User: The target is a DUF4142 domain-containing protein from Pirellulaceae.

Target sequence: MYAVIALTAFLVSADYDAAIDKLAADPKTASHAHDTLSDAGTEAFPALLGRINDKTVIDNGLFHGATIHKPTIGRVSFEIIQYQIESAWPKGFRDHYALSEQNAAAWLKKHDGLSITQMRIRACADSIDSLSREIETGGITEFRLKNLSFLHDRLGKILDDAKQKQ

Starting nanobody, numbered sequentially along the chain: QVQLVETGGGLVQAGGSLRLSCATSGFTLSNYNAGWYRQAPGKERELVASIDTFGDTEYADSVKGRFTISRDNAKNTISLEMNSLKPDDTAVYYCNIWYGRDGLFQNWGQGTQVTVSS

Folding the sequences together gives this model.
């Protein structure tokens, strides 16, 4: 049984590594690869994390953003991880994301074995803690209260989604 | 191939209603943020409404309480229900999807014209 389990784990990792390479392919192939990695949830995280420092430039027109026109495979790999856990905050909010390119490896190691739902809850709690500490040192402002209210509502939606899946 | 196609625009009297629809294909809609933008003549394109993968919505102040964004991931559809329309809402409306904090995977439809007469 150990050889079968090890071979299965190797084949799953090889599939995700191939999908990550395809992020730099033609737009149709890259779109399917992105969906494959996103749909895999936490199962793809080890392969994505292993590529977070990959400097290969993606120049297929598909993954351009507002400030980054030609991201690297590493940047997109980080975004797939972060987005699965935290999504994107609404335009105009201060950024208190739990994950960064710099901390992703340590954060995922610390929370190894958690489900995606548990990671979403943990990340939201980390963001609330970060913002709460900013309030403690910088005081109450309308902007900080708006951000805290957003995180509170986000947590409620994560919990509602979790209940529907039980 | 990635496609977004807007429908439901047209000419409507002030105070009227329209429902815009965006049909998507070539990707899994539930993995992406979705939104509606508009561009009036001589103005920059502006975000009207957005909905993220957690169901959080955001609206421009000028449309709050009048417009409602929704998504049906099973039907690959993003919708904008527009009520109490005003002449100032006249614009080309675009649906858009994006991914990540940097707005990667930006894809736009062709747009649909909404004209509100007084």
């Amino acid at each position: 049984m150990y050889a079968v389990i090890a071979l299965t784990a190797f084949l799953v990792s090889a599939d995700y590594d191939a999908a990550i390479d395809k992020l730099a392919a033609d737009p149709k192939t890259a779109s399917h690869a992105h969906d494959t990695l996103s749909d895999a949830g936490t199962e793809a995280f080890p392969a994505l994390l292993g590529r977070i420092n990959d400097k290969t430039v993606i120049d297929n027109g598909l993954f351009h953003g507002a400030t980054i026109h030609k991201p690297t495979i590493g940047r997109v790999s980080f975004e797939i991880i972060q987005y699965q856990i935290e999504s994107a905050w609404p335009k105009g909010f201060r950024d208190h994301y739990a994950l960064s390119e710099q901390n992703a490896a340590a954060w995922l190691k610390k929370h190894d074995g958690l489900s995606i739902t548990q990671m979403r809850i943990r990340a939201c709690a980390d963001s609330i803690d970060s913002l709460s500490r900013e309030i403690e040192t910088g005081g109450i402002t309308e902007f900080r209260l708006k951000n805290l209210s957003f995180l509170h509502d986000r947590l409620g939606k994560i919990l509602d989604d979790a209940k529907q899946k039980q | 191939q990635v496609q977004l196609v807007e429908t439901g625009g047209g000419l409507v009297q002030a105070g009227g209603s329209l429902r815009l629809s965006c049909a998507t294909s070539g990707f899994t809609l539930s993995n992406y943020n979705a939104g509606w933008y508009r561009q009036a003549p001589g103005k920059e394109r502006e975000l009207v409404a957005s909905i993220d993968t957690f169901g959080d919505t955001e609206y421009a102040d000028s449309v709050k309480g009048r417009f409602t964004i929704s998504r049906d991931n099973a039907k690959n559809t993003i919708s904008l229900e527009m009520n109490s329309l005003k002449p100032d809402d006249t614009a080309v409306y675009y649906c858009n999807i994006w991914y990540g904090r940097d707005g990667l995977f930006q894809n736009w439809g062709q747009g649909t014209q909404v004209t509100v007469s007084s």

All structures and binding outcomes here are model predictions, and none comes from an assay.

In the first round, what do the binder mutations Thr28Val, Arg101Lys and Gly103Met do?

Advisor: Together they are predicted to be severely damaging. In the starting binder, Thr28 hydrogen-bonds to target Asp35, Arg101 forms a salt bridge with target Asp95, and Gly103 grazes target His64 and Gly65. The variant cannot be placed reliably on the target, so its contacts cannot explain the loss. The starting design remains the baseline.

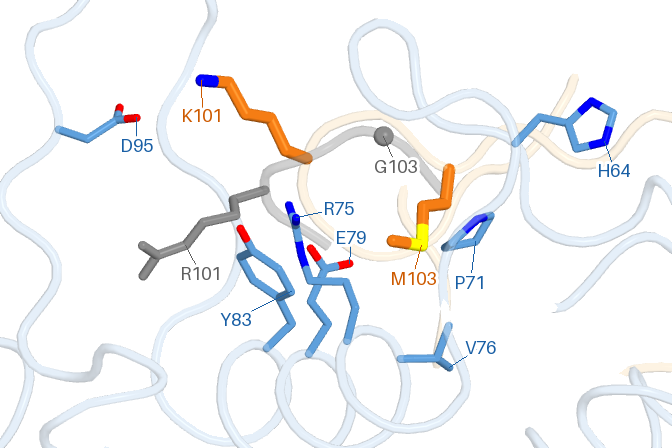
Arg101Lys and Gly103Met near target His64, Glu79 and Asp95, with old side chains gray, new ones orange and target residues blue. Each close-up shows one of several predicted models, with close polar atoms joined by dashes; a bond that most other predictions lack is treated as absent in the text.

User: What about Arg101Lys and Gly103Met with Asp102Ser?

Advisor: Predicted affinity is higher, and all three enter the baseline. The binder's CDR3 loop rearranges its contacts. Lys101 gives up the salt bridge to target Asp95 and lies near the like-charged Arg75, but pairs its backbone with target Ile68. Where Asp102 contacted target Thr67 and Ile68, Ser102 hydrogen-bonds to target Gly65 and Glu79. Met103 rests against target His34, Leu62 and Phe63. A neutral hydroxyl beside an acid and a methionine on a hydrophobic patch both plausibly help, though no mutation is isolated.

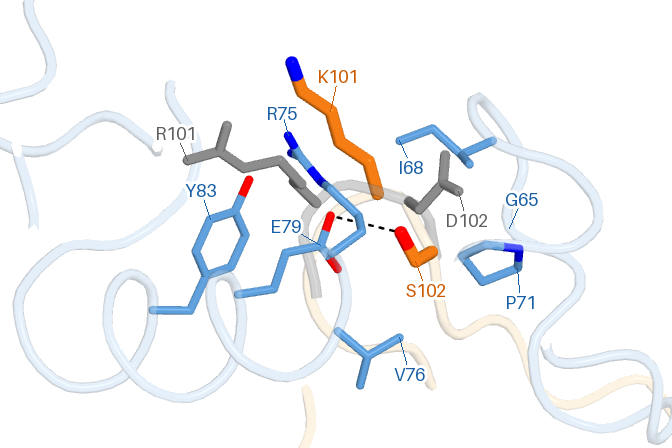
Arg101Lys and Asp102Ser near target Gly65, Ile68 and Glu79, with the old binder laid onto the new pose.

User: How do Asp56Tyr, Tyr99Ser and Leu104Phe fare?

Advisor: Computed binding goes down, so the baseline stays. Binder Tyr99 lay against target His34, Ile80 and Tyr83, whereas serine offers only a hydrogen bond to His34. Binder Tyr56 touches target Phe150 and Asp153 but lacks the aspartate's salt bridges to Arg154 and Lys157. These losses may outweigh the new backbone bond between binder Phe104 and target His64.

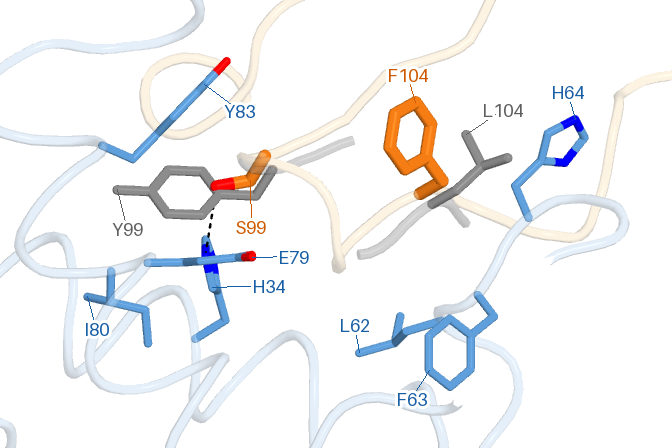
Tyr99Ser and Leu104Phe with target His34, His64, Ile80 and Tyr83.

User: And Gly100Leu alone?

Advisor: The modelled interaction gets much weaker, and the mutation is dropped. Binder Gly100 only brushes target Glu79 and Tyr83, and with leucine no dependable binding arrangement emerges. The loop may need glycine's small size or backbone freedom here.

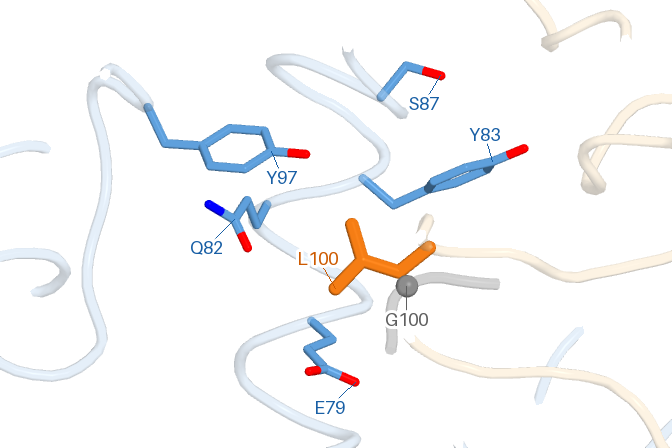
Gly100Leu with target Glu79, Gln82 and Tyr83.

User: What happens with Asp56Trp, Ser102Asn and Gln106Tyr?

Advisor: Predicted affinity is far lower, and none is kept. In the baseline, binder Asp56 pairs with target Arg154 and Lys157, Ser102 bonds to target Gly65 and Glu79, and Gln106 bonds to the backbone of target His64. Each replacement is bulkier and might disrupt these polar contacts, but the resulting complex is too uncertain to tell.

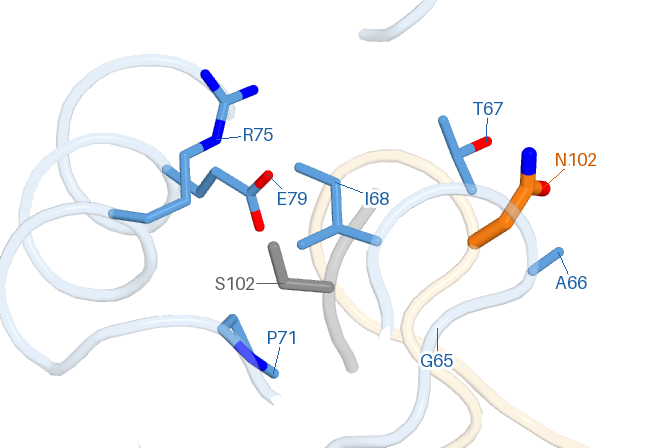
Ser102Asn near target Gly65, Pro71 and Glu79, with the variant laid onto the baseline's pose.

User: How about Tyr32Asn, Gly100Arg and Met103Glu?

Advisor: This set is predicted to be very damaging, leaving the baseline unchanged. It removes the binder's Tyr32 ring from target His34, puts a long side chain at position 100, and charges the residue that covered target Leu62 and Phe63. Any of these could hurt, and there is no trustworthy pose to distinguish them.

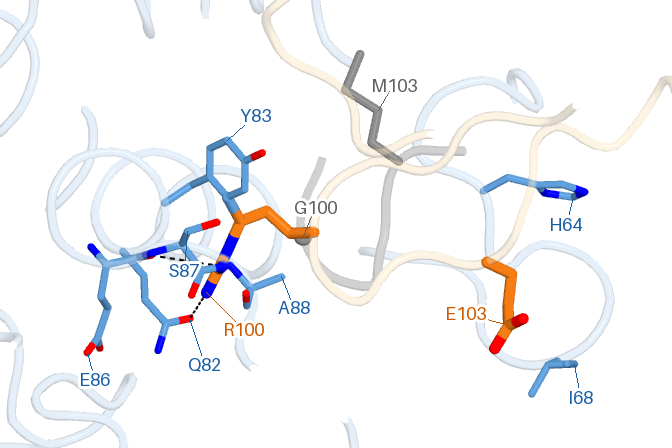
Gly100Arg and Met103Glu with target His64, Tyr83 and Glu86.

User: What does Tyr99Arg do by itself?

Advisor: Computed binding goes down sharply, so tyrosine stays. Its ring sits against target His34, Ile80 and Tyr83, and it hydrogen-bonds to the Ile80 backbone. The arginine variant has no reliable placement. A flexible, charged side chain is probably a poor substitute for a ring in this partly hydrophobic site.

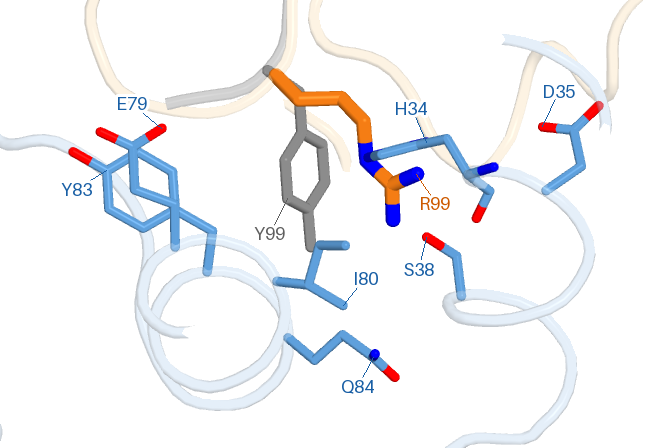
Tyr99Arg near target His34, Ile80 and Tyr83, with the variant laid onto the baseline's pose.

User: And Gly55Tyr, in CDR2?

Advisor: The modelled interaction becomes far weaker, and glycine is retained. Binder Gly55 hardly reaches target Lys157, while Tyr55 bonds to it through the backbone. Elsewhere, binder Phe54 loses contact with target Glu86, Ser102 with target Pro71, and Gln106 loses its bond to target His64. The ring gains no packing of its own and may shift the binder's seating.

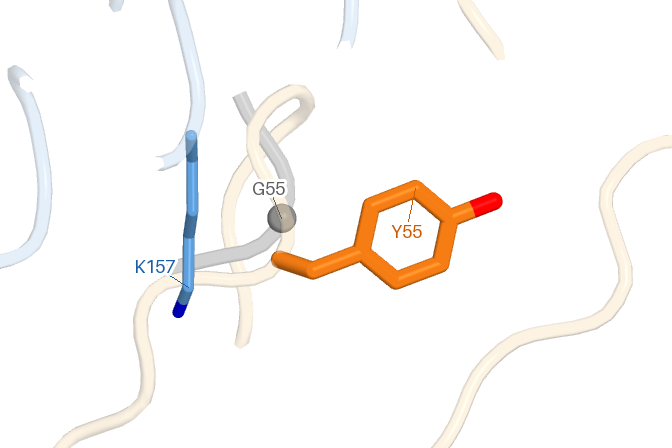
Gly55Tyr with target Lys157.

User: What comes of Asp52Thr with Leu104Ile?

Advisor: The pair is predicted to be advantageous and joins the baseline. Binder Asp52 had a salt bridge to target Arg154, which Thr52 scarcely touches. Binder Leu104 made only glancing contacts, whereas Ile104 pairs its backbone with target His64 and lies against Gly65 and Ala66. Binder Thr53 also gains a backbone bond to target Ser87, Phe54 reaches target Ile85, and Glu58 reaches target Phe93. A closer fit may repay the lost polar contacts, including the bridge from binder Asp56 to target Lys157, but this round cannot divide the credit.

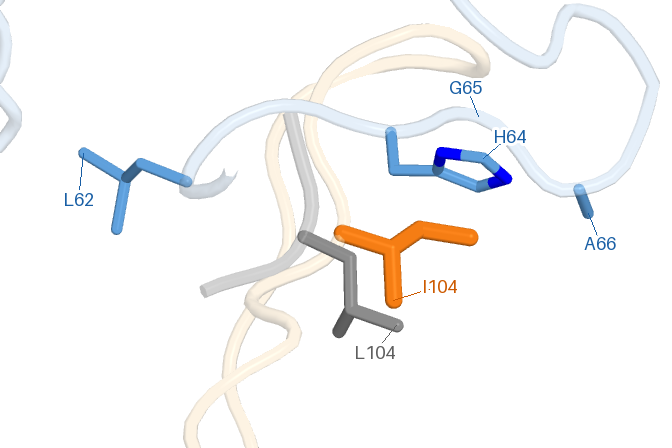
Leu104Ile with target His64, Gly65 and Ala66.

User: What does Thr28Val do on its own?

Advisor: It is predicted to be tolerated, with binding about the same, and the baseline keeps threonine. Valine loses the side-chain hydrogen bond to target Asp35 but preserves the backbone bond and rests against that residue. The hydroxyl seems dispensable here, so valine alone is an unlikely explanation for the first round, although the background differs.

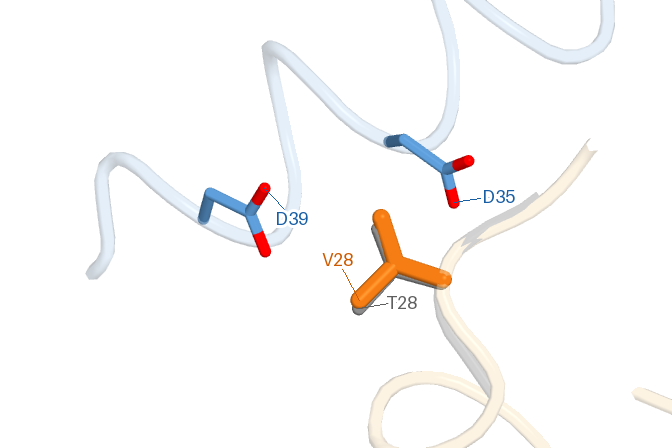
Thr28Val with target Asp35 and Asp39.

User: How do Phe27Thr, Tyr32Phe and Asp56Tyr turn out?

Advisor: Predicted affinity is much lower, and all three are discarded. The mutations remove the groups behind binder Tyr32's hydrogen bond to target His34 and binder Asp56's salt bridge to target Arg154. Binder Phe27 has little target contact, though it may support the shape of CDR1. With no credible complex for the variant, the cause stays open.

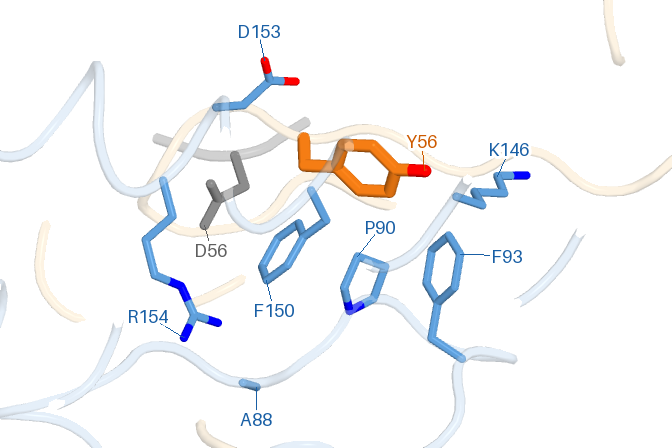
Asp56Tyr with target Phe150, Asp153 and Arg154.

User: What about Tyr99Phe?

Advisor: Computed binding goes up, and Phe99 is carried forward. Removing the hydroxyl costs the bond to the backbone of target Ile80, but the ring still meets target His34, Ile80 and Tyr83 and adds Glu79. Binder Asn33 and Thr53 also gain contacts with target Tyr83. Alongside the serine and arginine variants, this suggests that the site values the ring more than a polar group.

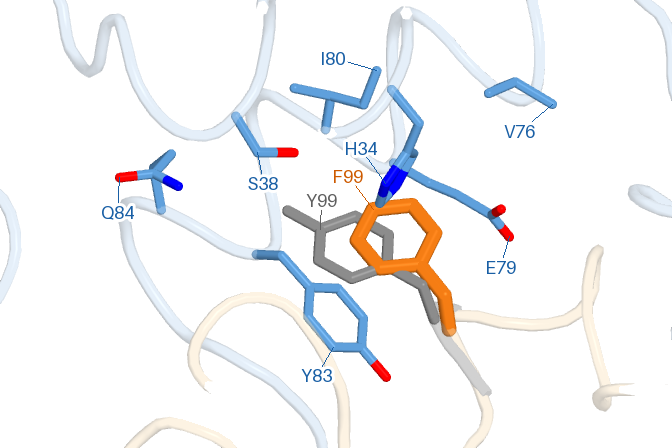
Tyr99Phe with target His34, Glu79, Ile80 and Tyr83.

User: And the reversion Thr52Asp?

Advisor: It is predicted to be strongly damaging, so Thr52 stays. Aspartate restores the salt bridge to target Arg154 where threonine made little contact. However, binder Thr53 and Gly100 lose their backbone bonds to target Ser87 and Tyr83, respectively, and binder Glu58 leaves target Phe93. This single mutation shows that threonine is favored, perhaps because it lets other residues settle against the target. An extra salt bridge need not improve a whole interface.

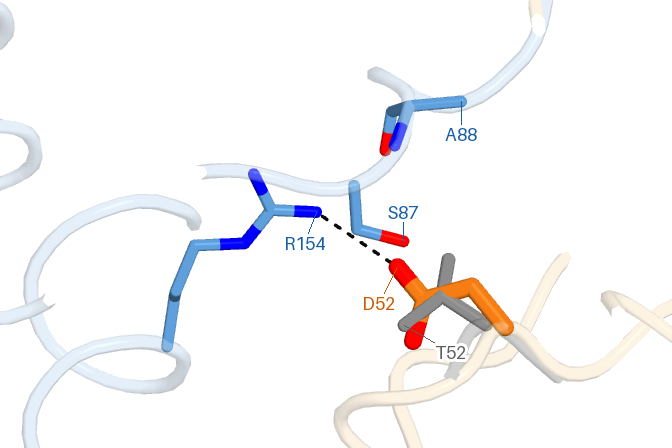
Thr52Asp with target Ser87, Ala88 and Arg154.

User: What is the effect of Asn33Asp, Glu58Asp and Phe99Tyr?

Advisor: The modelled interaction gets weaker, and the baseline holds. Binder Asp33 loses asparagine's hydrogen bond and packing with target Tyr83, and the shorter Asp58 keeps target Pro90 but misses Phe93. Binder Tyr99 regains its bond to target Ile80, though tyrosine was already less favored. Meanwhile, binder Lys101 trades target Thr67 and Ile68 for a salt bridge to Asp95. Several of these changes may share the cost.

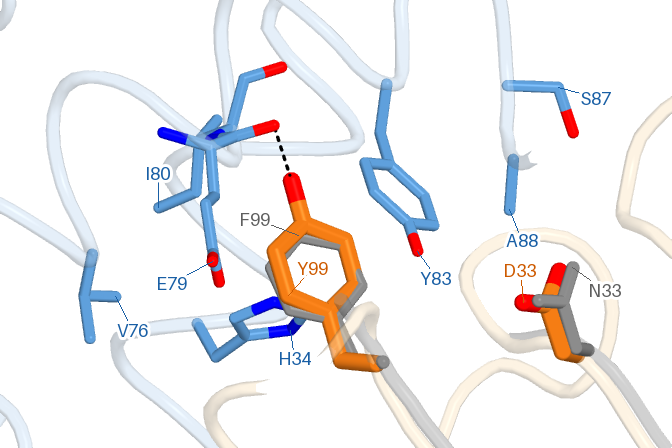
Phe99Tyr and Asn33Asp with target His34, Ile80, Tyr83 and Ser87.

User: How about Asp56Leu, Gly100Pro and Ser102Ala?

Advisor: Computed binding falls steeply, and none is adopted. Leucine cannot reproduce binder Asp56's salt bridge to target Arg154, proline constrains a backbone that bonded to target Tyr83, and alanine lacks the hydroxyl that bonded to target Glu79. These are only possible causes, since the variant's placement is unresolved.

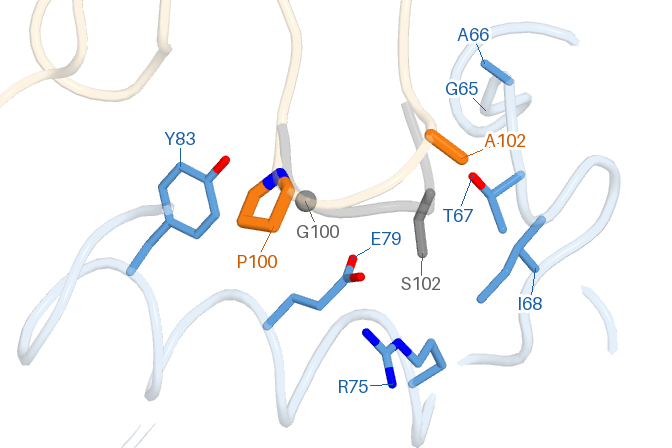
Ser102Ala and Gly100Pro near target Gly65, Glu79 and Tyr83, with the variant laid onto the baseline's pose.

User: What do Asp56Gln and Ile104Gln do?

Advisor: Predicted affinity is essentially unchanged, so the baseline stays as it is. Binder Gln56 replaces the salt bridge with hydrogen bonds to target Asp153, Arg154 and the Phe150 backbone. Binder Gln104 loses packing against target Gly65 but keeps the backbone bond to His64. Neither the charge at 56 nor a hydrophobic side chain at 104 appears essential, although the two effects could offset each other.

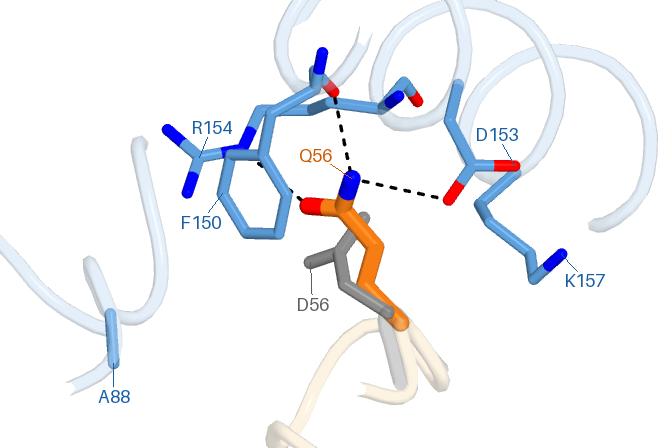
Asp56Gln with target Phe150, Asp153 and Arg154.

User: And Gly100Pro alone?

Advisor: The modelled interaction gets far weaker, and glycine remains. Proline presses against target Tyr83 and Ala88 but loses glycine's backbone bond to Tyr83. Further along the loop, binder Lys101 loses its bond to target Glu79, Ile104 its packing with target Gly65, and Gln106 its bond to target His64. As with leucine and arginine, the likely reading is that this loop shape needs glycine.

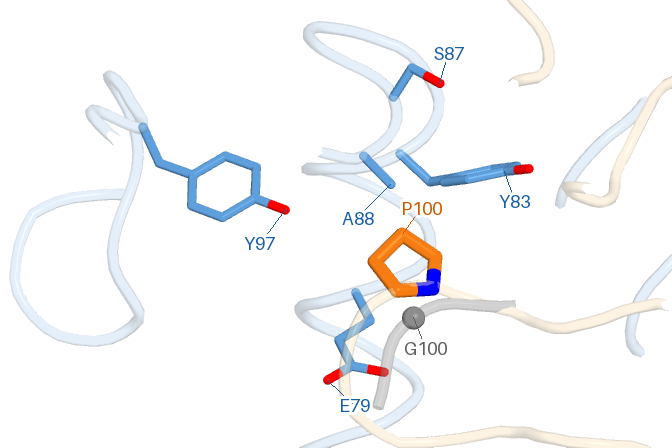
Gly100Pro with target Glu79, Tyr83 and Ala88.

User: Which design is best overall?

Advisor: It is the baseline from round twelve, carrying Asp52Thr, Tyr99Phe, Arg101Lys, Asp102Ser, Gly103Met and Leu104Ile. Its predicted binding is far stronger than that of the start, and its interface is modelled with confidence.

Final sequence: QVQLVETGGGLVQAGGSLRLSCATSGFTLSNYNAGWYRQAPGKERELVASITTFGDTEYADSVKGRFTISRDNAKNTISLEMNSLKPDDTAVYYCNIWFGKSMIFQNWGQGTQVTVSS

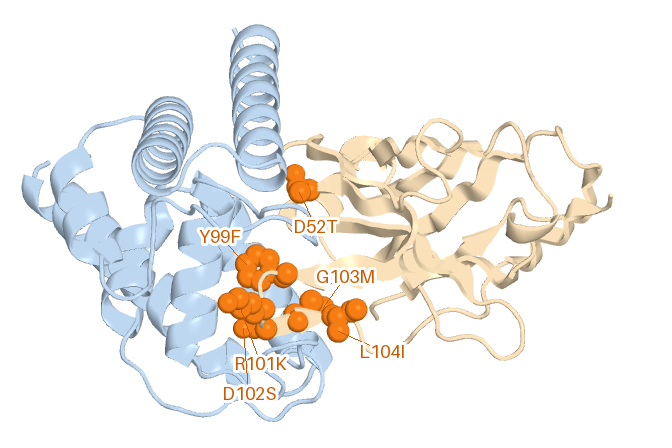
The final complex, with the target pale blue, the binder pale orange and side chains that differ from the start as orange spheres.

User: What does this target want from a binder?

Advisor: The predictions favor hydrophobic anchors supported by backbone hydrogen bonds. Binder Phe99 supplies a plain aromatic ring against target His34, Glu79, Ile80 and Tyr83. Binder Phe54, never varied, contacts target Ile85, Arg154 and Ile158, among others. In CDR3, Lys101, Ser102 and Met103 are favored as a group, giving backbone pairing, a small hydroxyl for target Glu79 and a hydrophobic cover for target Leu62 and Phe63. Binder position 104 adds a backbone bond to target His64 with several different side chains.

Around these, the predictions favor threonine over aspartate at binder position 52 and a modest polar residue, aspartate or possibly glutamine, at 56. Binder Tyr32, Asn33, Glu58 and Gln106 make contacts that seem worth preserving, though they change only in combinations. Position 28 accepts threonine or valine.

The predictions argue against replacing binder Gly100, adding bulk at Gly55, removing the ring at 99, or gaining a salt bridge at the expense of the surrounding fit.